# Antibody Fv variants against endoribonuclease VapD

The target was the bacterial endoribonuclease VapD: MYAISFDLDTEQLKQQYPNDSWQNAYDDIRKELMPLGFTWQQGSVYFGDENMNAVKCVLAAQVLSKAYPWFKSSVRDIRMLRIEDINDLSPAL

The starting Fv, numbered sequentially along each chain (H: heavy, L: light, target residues unprefixed), was: VH: QVQLVQSGAEVKKPGSSVKVSCKASGGTSGVLLIHWVRQAPGQGLEWMGIIIMVIRKTYYNQRFKGRVTITADESTSTAYMELSSLRSEDTAVYYCARNSYTLYRNLGLGVWGQGTLVTVSS VL: DIVMTQTPLSLSVTPGQPASISCRSSQSLLDSDGNSYLHWYLQKPGQSPQLLIYEISNRASGVPDRFSGSGSGTDFTLKISRVEAEDVGVYYCMQESVDSSTFGQGTKLEIK

Modelled complex:
Amino acid sequence: MYAISFDLDTEQLKQQYPNDSWQNAYDDIRKELMPLGFTWQQGSVYFGDENMNAVKCVLAAQVLSKAYPWFKSSVRDIRMLRIEDINDLSPAL
Amino acid sequence: QVQLVQSGAEVKKPGSSVKVSCKASGGTSGVLLIHWVRQAPGQGLEWMGIIIMVIRKTYYNQRFKGRVTITADESTSTAYMELSSLRSEDTAVYYCARNSYTLYRNLGLGVWGQGTLVTVSS
Amino acid sequence: DIVMTQTPLSLSVTPGQPASISCRSSQSLLDSDGNSYLHWYLQKPGQSPQLLIYEISNRASGVPDRFSGSGSGTDFTLKISRVEAEDVGVYYCMQESVDSSTFGQGTKLEIK
């Protein structure tokens, strides 16, 4: 399974976002990624569906960069993650 | 127009390594993928592996895993395939081929290099 | 690993007659997006392979309309409505995935 994780630089985002509602950037990103086969998990982590692959992750990053002029300058980090297995840690609490 | 130009033919001894280059030129759109495919004399096409050039992510055919290393130099738009521990069975023509994905289409391997003959003999 | 099986492996055709090549995959190639990344290539004698058909049925630039592709799921077909002398060579189907791609064995087309 593939996932995308990103971290935005909020100081850059405040300067680059087209209006004072810079926090809408997170909703903008969600609206772009969900039609591409991603599901929001927590924070800035999106899981791909069972047919997600590395090229589609690269394309998704390019879609974000093309759709939003503020994205590239506001991203501190963006990574494609390959996840072998997912285990719930709640029972260990 | 996109072109792929490969390095010249090589003659190698068993147990040595070979490194074939593939230089991409010309304009392109979408994500650049370079595949490596080989063809032994009188045989069919065999997929070896791929590199996603922009992030240098590679995937290999498990048959070659451990012997094949695919790398890239994005500044020169050049991909490399290195095959180690050569055997006589590795005598083949080695091709690079290019695909470009878009959001809506996989266009297939539309551009192929001219091929590089690697002969492994003692 | 997805195995691609072509039939026939060799085909001898009188010029002007139709030809048909079958390609079968060991598992469905249907993506969740409804796409199947199944391509056809021709390798003419002494040449690099060239793309004929991408995504089952789309002709590559410059490919004559006598070539057509069809199929779904696990079964795919390349058809040549009227074979010409320049069509000689070996035809390959290919499934393409980013982490694993596979060619069929090839079908050699000859002119009678």
């Amino acid at each position: 399974m593939y996932a995308i994780s990103f971290d935005l630089d909020t100081e850059q985002l405040k300067q680059q976002y087209p209006n004072d509602s810079w926090q809408n950037a997170y909703d903008d990103i969600r609206k772009e990624l969900m039609p591409l086969g991603f599901t929001w998990q927590q924070g800035s982590v999106y899981f791909g569906d069972e047919n997600m692959n590395a090229v589609k992750c690269v394309l998704a990053a390019q879609v974000l960069s093309k759709a939003y002029p503020w994205f590239k300058s506001s991203v501190r980090d963006i990574r494609m993650l390959r996840i072998e297995d997912i285990n719930d840690l709640s029972p260990a609490l | 127009q996109v072109q792929l130009v490969q390095s010249g033919a090589e003659v190698k001894k068993p147990g040595s390594s070979v490194k074939v280059s593939c230089k991409a030129s010309g304009g392109t759109s979408g994500v650049l993928l370079i595949h490596w495919v080989r063809q032994a004399p009188g045989q069919g096409l065999e997929w070896m592996g791929i590199i996603i050039m922009v992030i240098r992510k590679t995937y290999y055919n498990q048959r070659f895993k451990g012997r094949v290393t695919i790398t890239a130099d994005e500044s020169t738009s050049t991909a490399y395939m290195e095959l180690s521990s050569l055997r006589s069975e590795d005598t083949a023509v080695y091709y690079c081929a290019r695909n470009s994905y878009t959001l809506y289409r996989n266009l297939g391997l539309g551009v192929w290099g001219q091929g590089t003959l690697v002969t492994v003999s003692s | 690993d997805i195995v691609m099986t072509q039939t026939p492996l060799s085909l001898s055709v009188t010029p002007g007659q139709p030809a048909s090549i079958s390609c079968r995959s060991s598992q469905s190639l249907l993506d969740s997006d409804g796409n199947s990344y199944l391509h056809w290539y021709l390798q003419k004698p002494g040449q690099s392979p060239q793309l004929l058909i991408y995504e089952i049925s789309n002709r590559a630039s410059g490919v004559p309309d006598r070539f057509s592709g069809s199929g779904s799921g696990t079964d795919f077909t390349l058809k040549i409505s009227r074979v010409e002398a320049e069509d000689v060579g070996v035809y390959y189907c290919m499934q393409e995935s980013v982490d694993s791609s596979t060619f069929g064995q090839g079908t050699k087309l000859e002119i009678k």

All structures and binding outcomes here were computed, not measured.

## Design 1: L:D99E

L:D99E made predicted binding stronger. L:Asp99, in CDR-L3, had no lasting contact with VapD, whereas the glutamate formed a salt bridge with Arg82 and lay against Tyr2, hydrogen-bonding to it. The extra methylene probably brought the carboxylate within reach. Although L:Asp33 lost its salt bridge to Lys56, this became the working design.

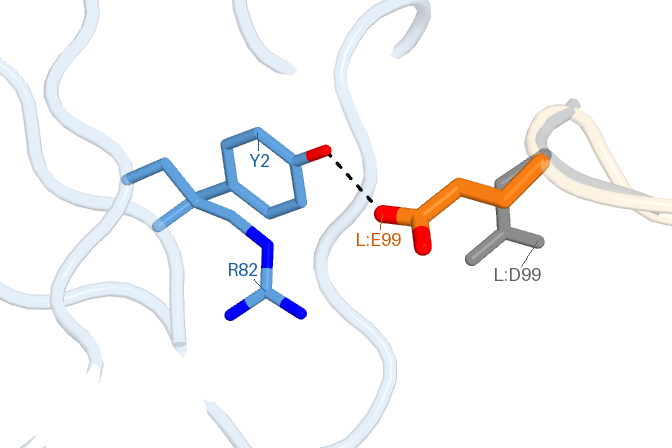
L:D99E beside Tyr2 and Arg82, with the old side chain gray, the new one orange and target residues blue. Here and below, any dashes link polar atoms that lie close in one sampled model; the description keeps to bonds found in a majority of the models.

## Design 2: H:L33I

H:L33I tended to leave modelled binding alone and was not kept. Both isomers rested against Val55 from CDR-H1, so this hydrophobic contact seemed to tolerate a change in branching.

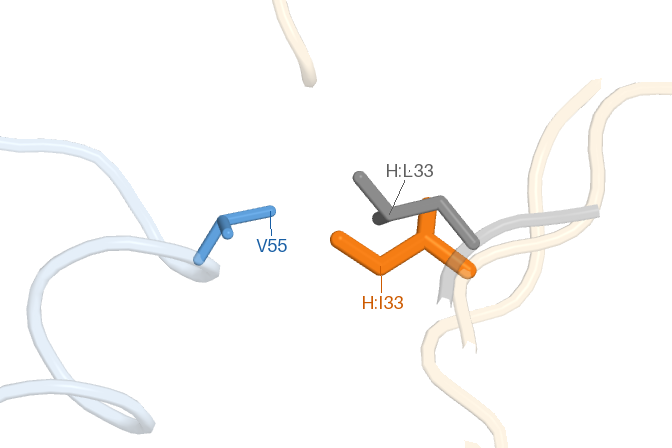
H:L33I beside target Val55.

## Design 3: H:I55R

For H:I55R, the prediction was far worse. H:Ile55, in CDR-H2, had covered the helical residue Val58. The variant could not be placed reliably, so its contacts were unknown, but a long, charged side chain plausibly suited that nonpolar spot poorly.

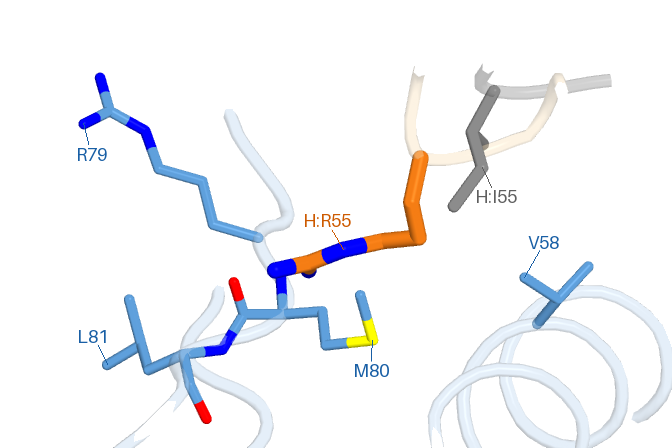
H:I55R superimposed on the earlier pose, with target Val58, Arg79, Met80 and Leu81.

## Design 4: L:D31K + L:E99D

With L:D31K + L:E99D, predicted binding appeared unaffected, and the working design stood. Returning to aspartate gave up Tyr2 and Arg82. In CDR-L1, L:Lys31 only grazed Asn51, where L:Asp31 had packed, and L:Asp33 took up that contact. The lysine may have offset the loss of the glutamate, but it was never tested alone.

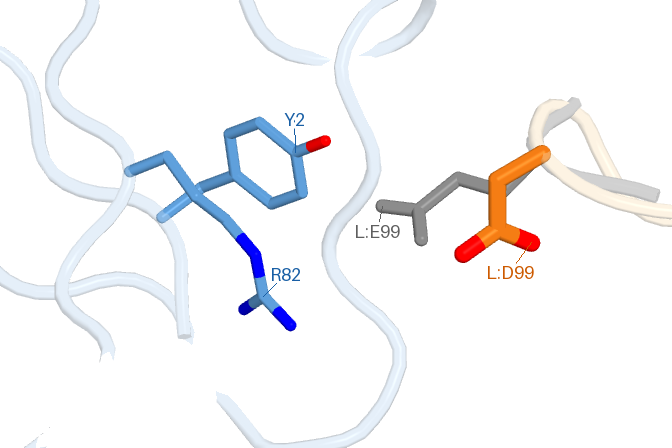
L:E99D with target Tyr2 and Arg82.

## Design 5: H:S100G + L:L30D

Next came H:S100G + L:L30D, and computed affinity improved. Neither position, in CDR-H3 and CDR-L1 respectively, held a steady target contact before or after, although L:Asn35 now settled against Asn51. An indirect effect on loop shape was possible, but the contacts did not explain the gain. Both substitutions were carried forward.

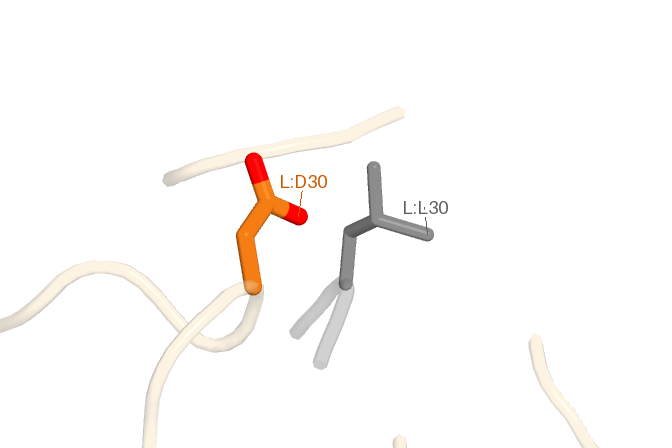
L:L30D, with no target residue near enough to draw.

## Design 6: H:L33I + H:Y59L + H:Y101F

H:L33I + H:Y59L + H:Y101F made predicted binding much weaker. H:Ile33 still met Val55, but H:Leu59 lost the tyrosine's hydrogen bond to Tyr2 and its packing against Ala54. H:Tyr101 had hydrogen-bonded to Asn53 while lying across Val55 and Lys56; phenylalanine, lacking the hydroxyl, sat against Leu59 and Gln62 instead. The Fv shifted, gaining contact with Val63 while H:Ile55 left Val58. Either tyrosine might have helped hold the earlier position.

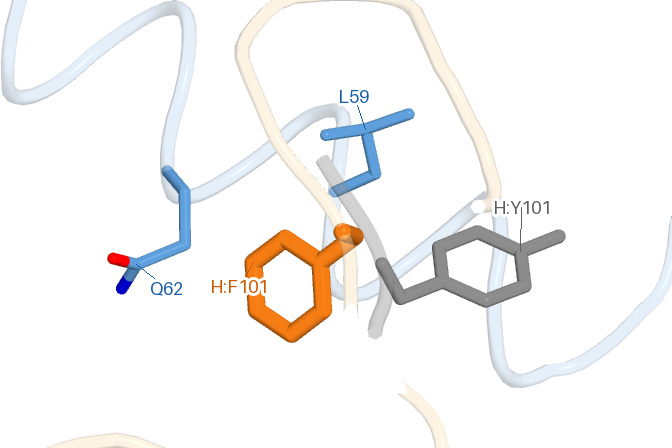
H:Y101F with target Leu59 and Gln62, the old binder superimposed on the new pose.

## Design 7: H:Y101W + H:L103A

The CDR-H3 pair H:Y101W + H:L103A worsened modelled binding sharply. Tryptophan retained Val55 but lost Lys56 and the Asn53 hydrogen bond. H:Leu103 had nestled among Leu36, Lys56 and Leu59, whereas alanine scarcely reached the two leucines. CDR-H2 also lost some packing against Ala54 and Val55. Both the missing hydrogen bond and the reduced hydrophobic burial could have contributed.

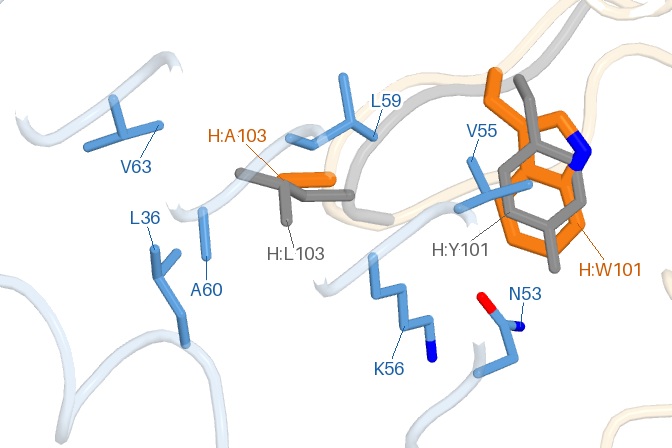
H:Y101W + H:L103A among target residues including Leu36, Asn53, Val55, Lys56 and Leu59.

## Design 8: H:G30K + H:Y59W + L:V98I

For H:G30K + H:Y59W + L:V98I, the prediction was better, and all three entered the working design. H:Lys30 made no lasting contact where glycine had brushed Gln62. H:Trp59 stayed on Ala54 without the Tyr2 hydrogen bond, and L:Ile98 kept the valine's partners, Asn53 and Val55. Nearby, H:Leu32 replaced H:Val31 against Leu59, and H:Ile52 gained Val58. Larger nonpolar side chains may have fitted the helix more snugly, though no single substitution could be credited.

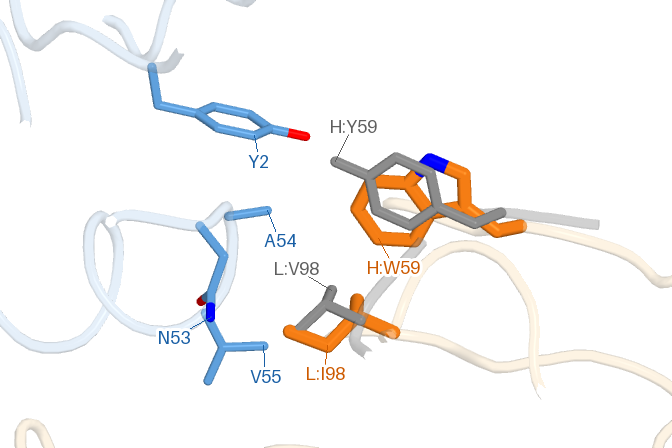
L:V98I and H:Y59W with target Tyr2, Asn53, Ala54 and Val55.

## Design 9: H:L103W

In the presence of H:L103W, computed binding appeared essentially unchanged. The indole kept the leucine's partners and added Met52 and Ala60, while H:Tyr101 came off Lys56. The site seemed to have room for more bulk without rewarding it, and leucine stayed.

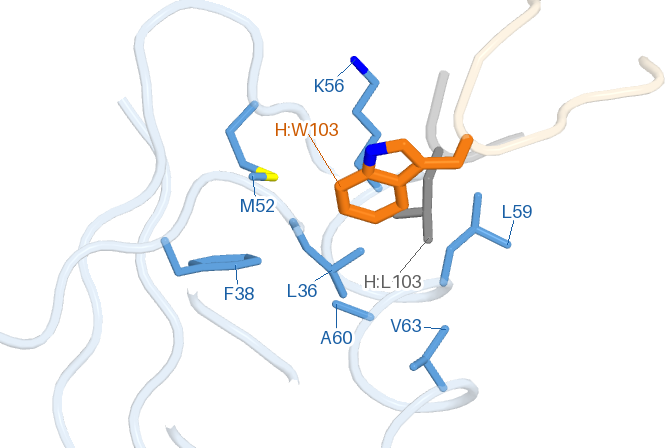
H:L103W among target residues including Leu36, Met52, Lys56, Leu59 and Ala60.

## Design 10: H:L33Q + L:Y37N + L:E99R

H:L33Q + L:Y37N + L:E99R followed, and predicted affinity fell steeply. Polar H:Gln33 only skimmed Val55, which the leucine had covered, and L:Asn37 lost the tyrosine's faint contacts with Asn53 and Lys56. L:Arg99 lay against Arg82, replacing a salt bridge with like charges and giving up the Tyr2 hydrogen bond. Repulsion and poorer packing were both plausible causes.

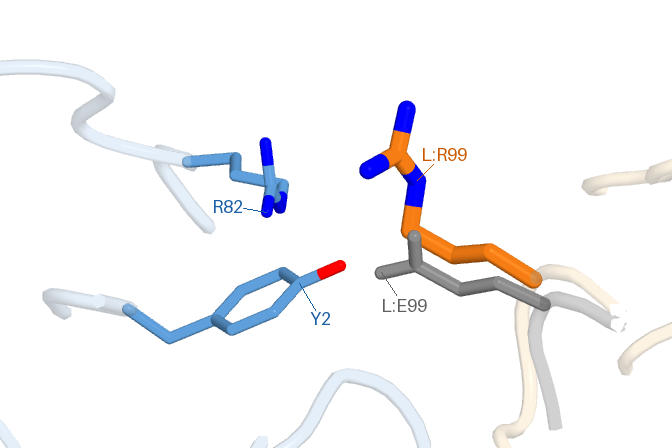
L:E99R with target Tyr2 and Arg82.

## Design 11: H:I52T + H:L103T + L:Y37N

H:I52T + H:L103T + L:Y37N made modelled binding far weaker. H:Ile52 had spanned Ala54, Val55 and Val58, and threonine held none of them. H:Thr103 kept only Leu36, L:Asn37 again made no steady contact, and H:Tyr101 lost Lys56. Together, the smaller, more polar side chains probably left the helix's hydrophobic surface poorly covered.

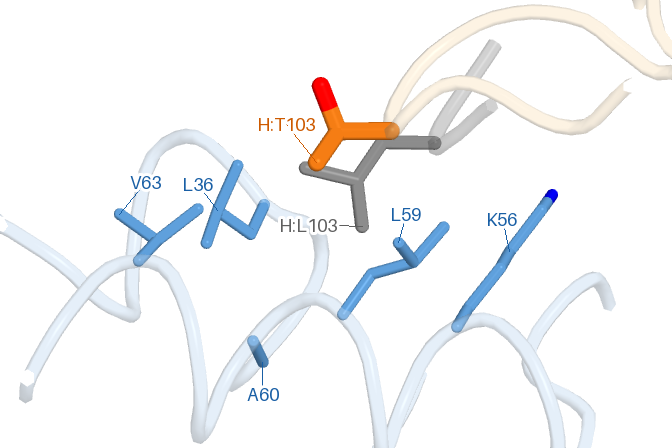
H:L103T with target Leu36, Lys56, Leu59, Ala60 and Val63.

## Design 12: H:I55P + H:Y101R + L:I98R

The combination H:I55P + H:Y101R + L:I98R greatly worsened predicted binding. Proline made only glancing contact with Val58 and Met80, and H:Arg101 held none of the tyrosine's partners. The Fv adopted a different pose, in which L:Arg98 left Asn53 and Val55 for a salt bridge with Glu50 and hydrogen bonds to the backbone of Glu50 and Asn51. These new polar contacts with the loop apparently could not replace the grip on the helix.

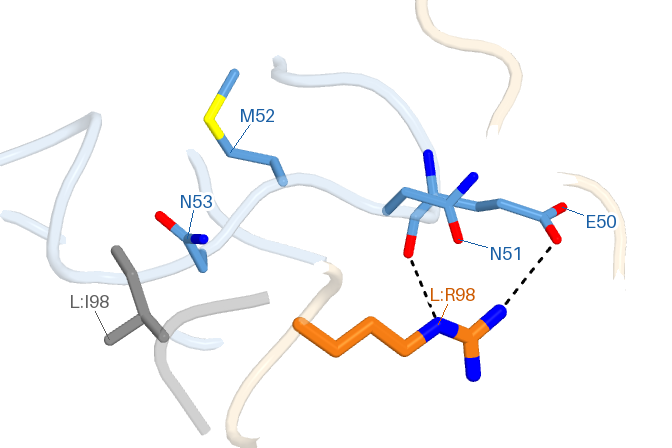
L:I98R with target Glu50, Asn51, Met52 and Asn53, the old binder superimposed on the new pose.

## Design 13: H:I55W

For H:I55W, the computed result was much worse. The tryptophan lay against Met80 instead of Val58, and neighbouring H:Ile52 lost Ala54 and Val58. Given the earlier result with arginine, this position seemed to need a compact shape, with hydrophobicity alone being insufficient.

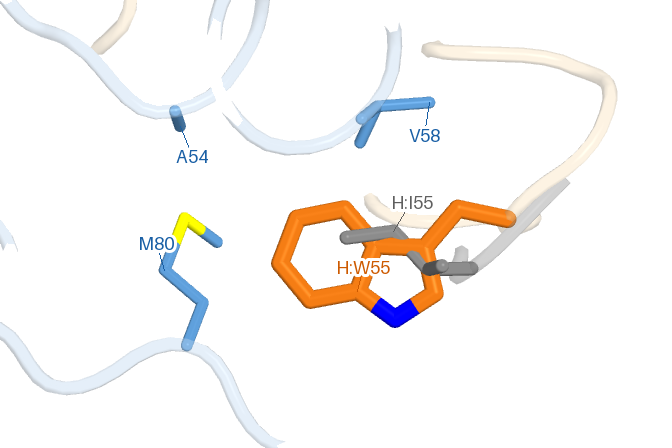
H:I55W with target Ala54, Val58 and Met80.

## Design 14: H:L32G + L:N35Y

With H:L32G + L:N35Y, predicted binding appeared diminished. Glycine gave up the leucine's contact with Leu59, although H:Val31 stepped in. L:Asn35 had been hydrogen-bonded to Asn53, whereas the bulkier tyrosine merely brushed Asn51. H:Leu103 also lost Lys56. Either substitution could have carried the cost.

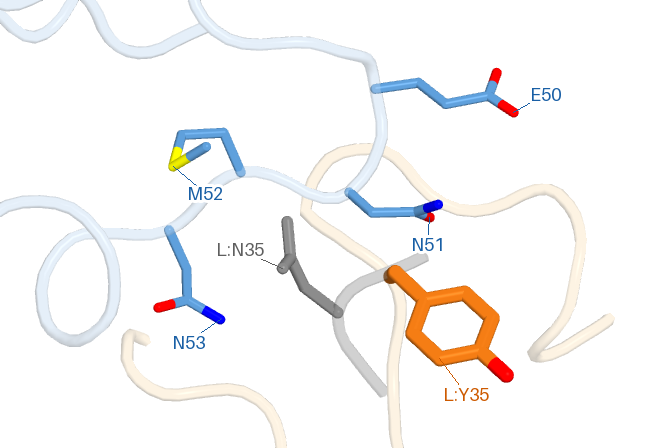
L:N35Y with target Glu50, Asn51, Met52 and Asn53.

## Design 15: H:W59L + H:Y104P

Then came H:W59L + H:Y104P, and expected affinity dropped a long way. H:Leu59 did not reach Ala54, and proline lost the light touch of H:Tyr104 on Leu36. The pose shifted, with H:Tyr101 gaining target Leu59 but losing its Asn53 hydrogen bond. Removing the aromatic ring at H:59 may have mattered, as may constraining the CDR-H3 backbone with proline.

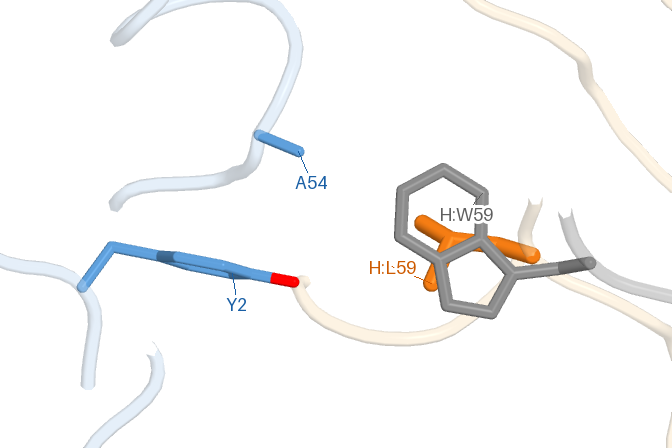
H:W59L with target Tyr2 and Ala54.

## Design 16: H:L32V

H:L32V made predicted binding weaker. Valine, a carbon shorter, no longer met Leu59. H:Val31 moved against Val58 and Leu59, while H:Ile52 lost Val58. As with glycine here, the neighbour's contacts apparently did not make up for the leucine's reach.

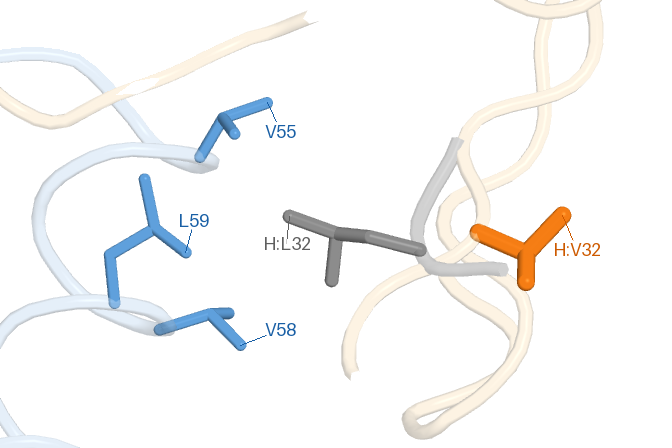
H:L32V with target Val55, Val58 and Leu59.

## The best design and what the predictions favored

Design 8 ranked highest, with predicted binding far better than the start. It carried H:G30K + H:Y59W + H:S100G + L:L30D + L:V98I + L:D99E.

Its sequence was: VH: QVQLVQSGAEVKKPGSSVKVSCKASGGTSKVLLIHWVRQAPGQGLEWMGIIIMVIRKTWYNQRFKGRVTITADESTSTAYMELSSLRSEDTAVYYCARNGYTLYRNLGLGVWGQGTLVTVSS VL: DIVMTQTPLSLSVTPGQPASISCRSSQSLDDSDGNSYLHWYLQKPGQSPQLLIYEISNRASGVPDRFSGSGSGTDFTLKISRVEAEDVGVYYCMQESIESSTFGQGTKLEIK

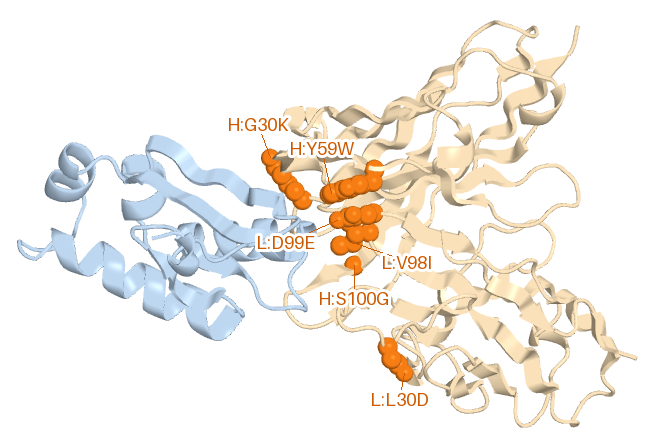
The final complex, with VapD pale blue, the Fv pale orange and side chains differing from the start as orange spheres.

The predictions favored close nonpolar cover of the VapD helix around Ala54, Val55, Val58 and Leu59. That meant leucine's reach at H:32, leucine or isoleucine at H:33, and branched aliphatic residues at H:52, H:55 and L:98. An aromatic ring at H:59 and a substantial hydrophobe at H:103, either leucine or tryptophan, completed the cover.

Around that core, the favored polar contacts ran from H:Tyr101 and L:Asn35 to Asn53, and from L:Glu99 to Tyr2 and Arg82.

The clearest things to avoid were arginine or tryptophan at H:55 and a shorter side chain at H:32. Combined substitutions also argued, less directly, against polar or charged residues in the core, leucine at H:59, replacing H:Tyr101, and a positive charge facing Arg82. Added contacts did not by themselves improve predicted binding, and every design that visibly moved the Fv from its pose on the helix fared much worse.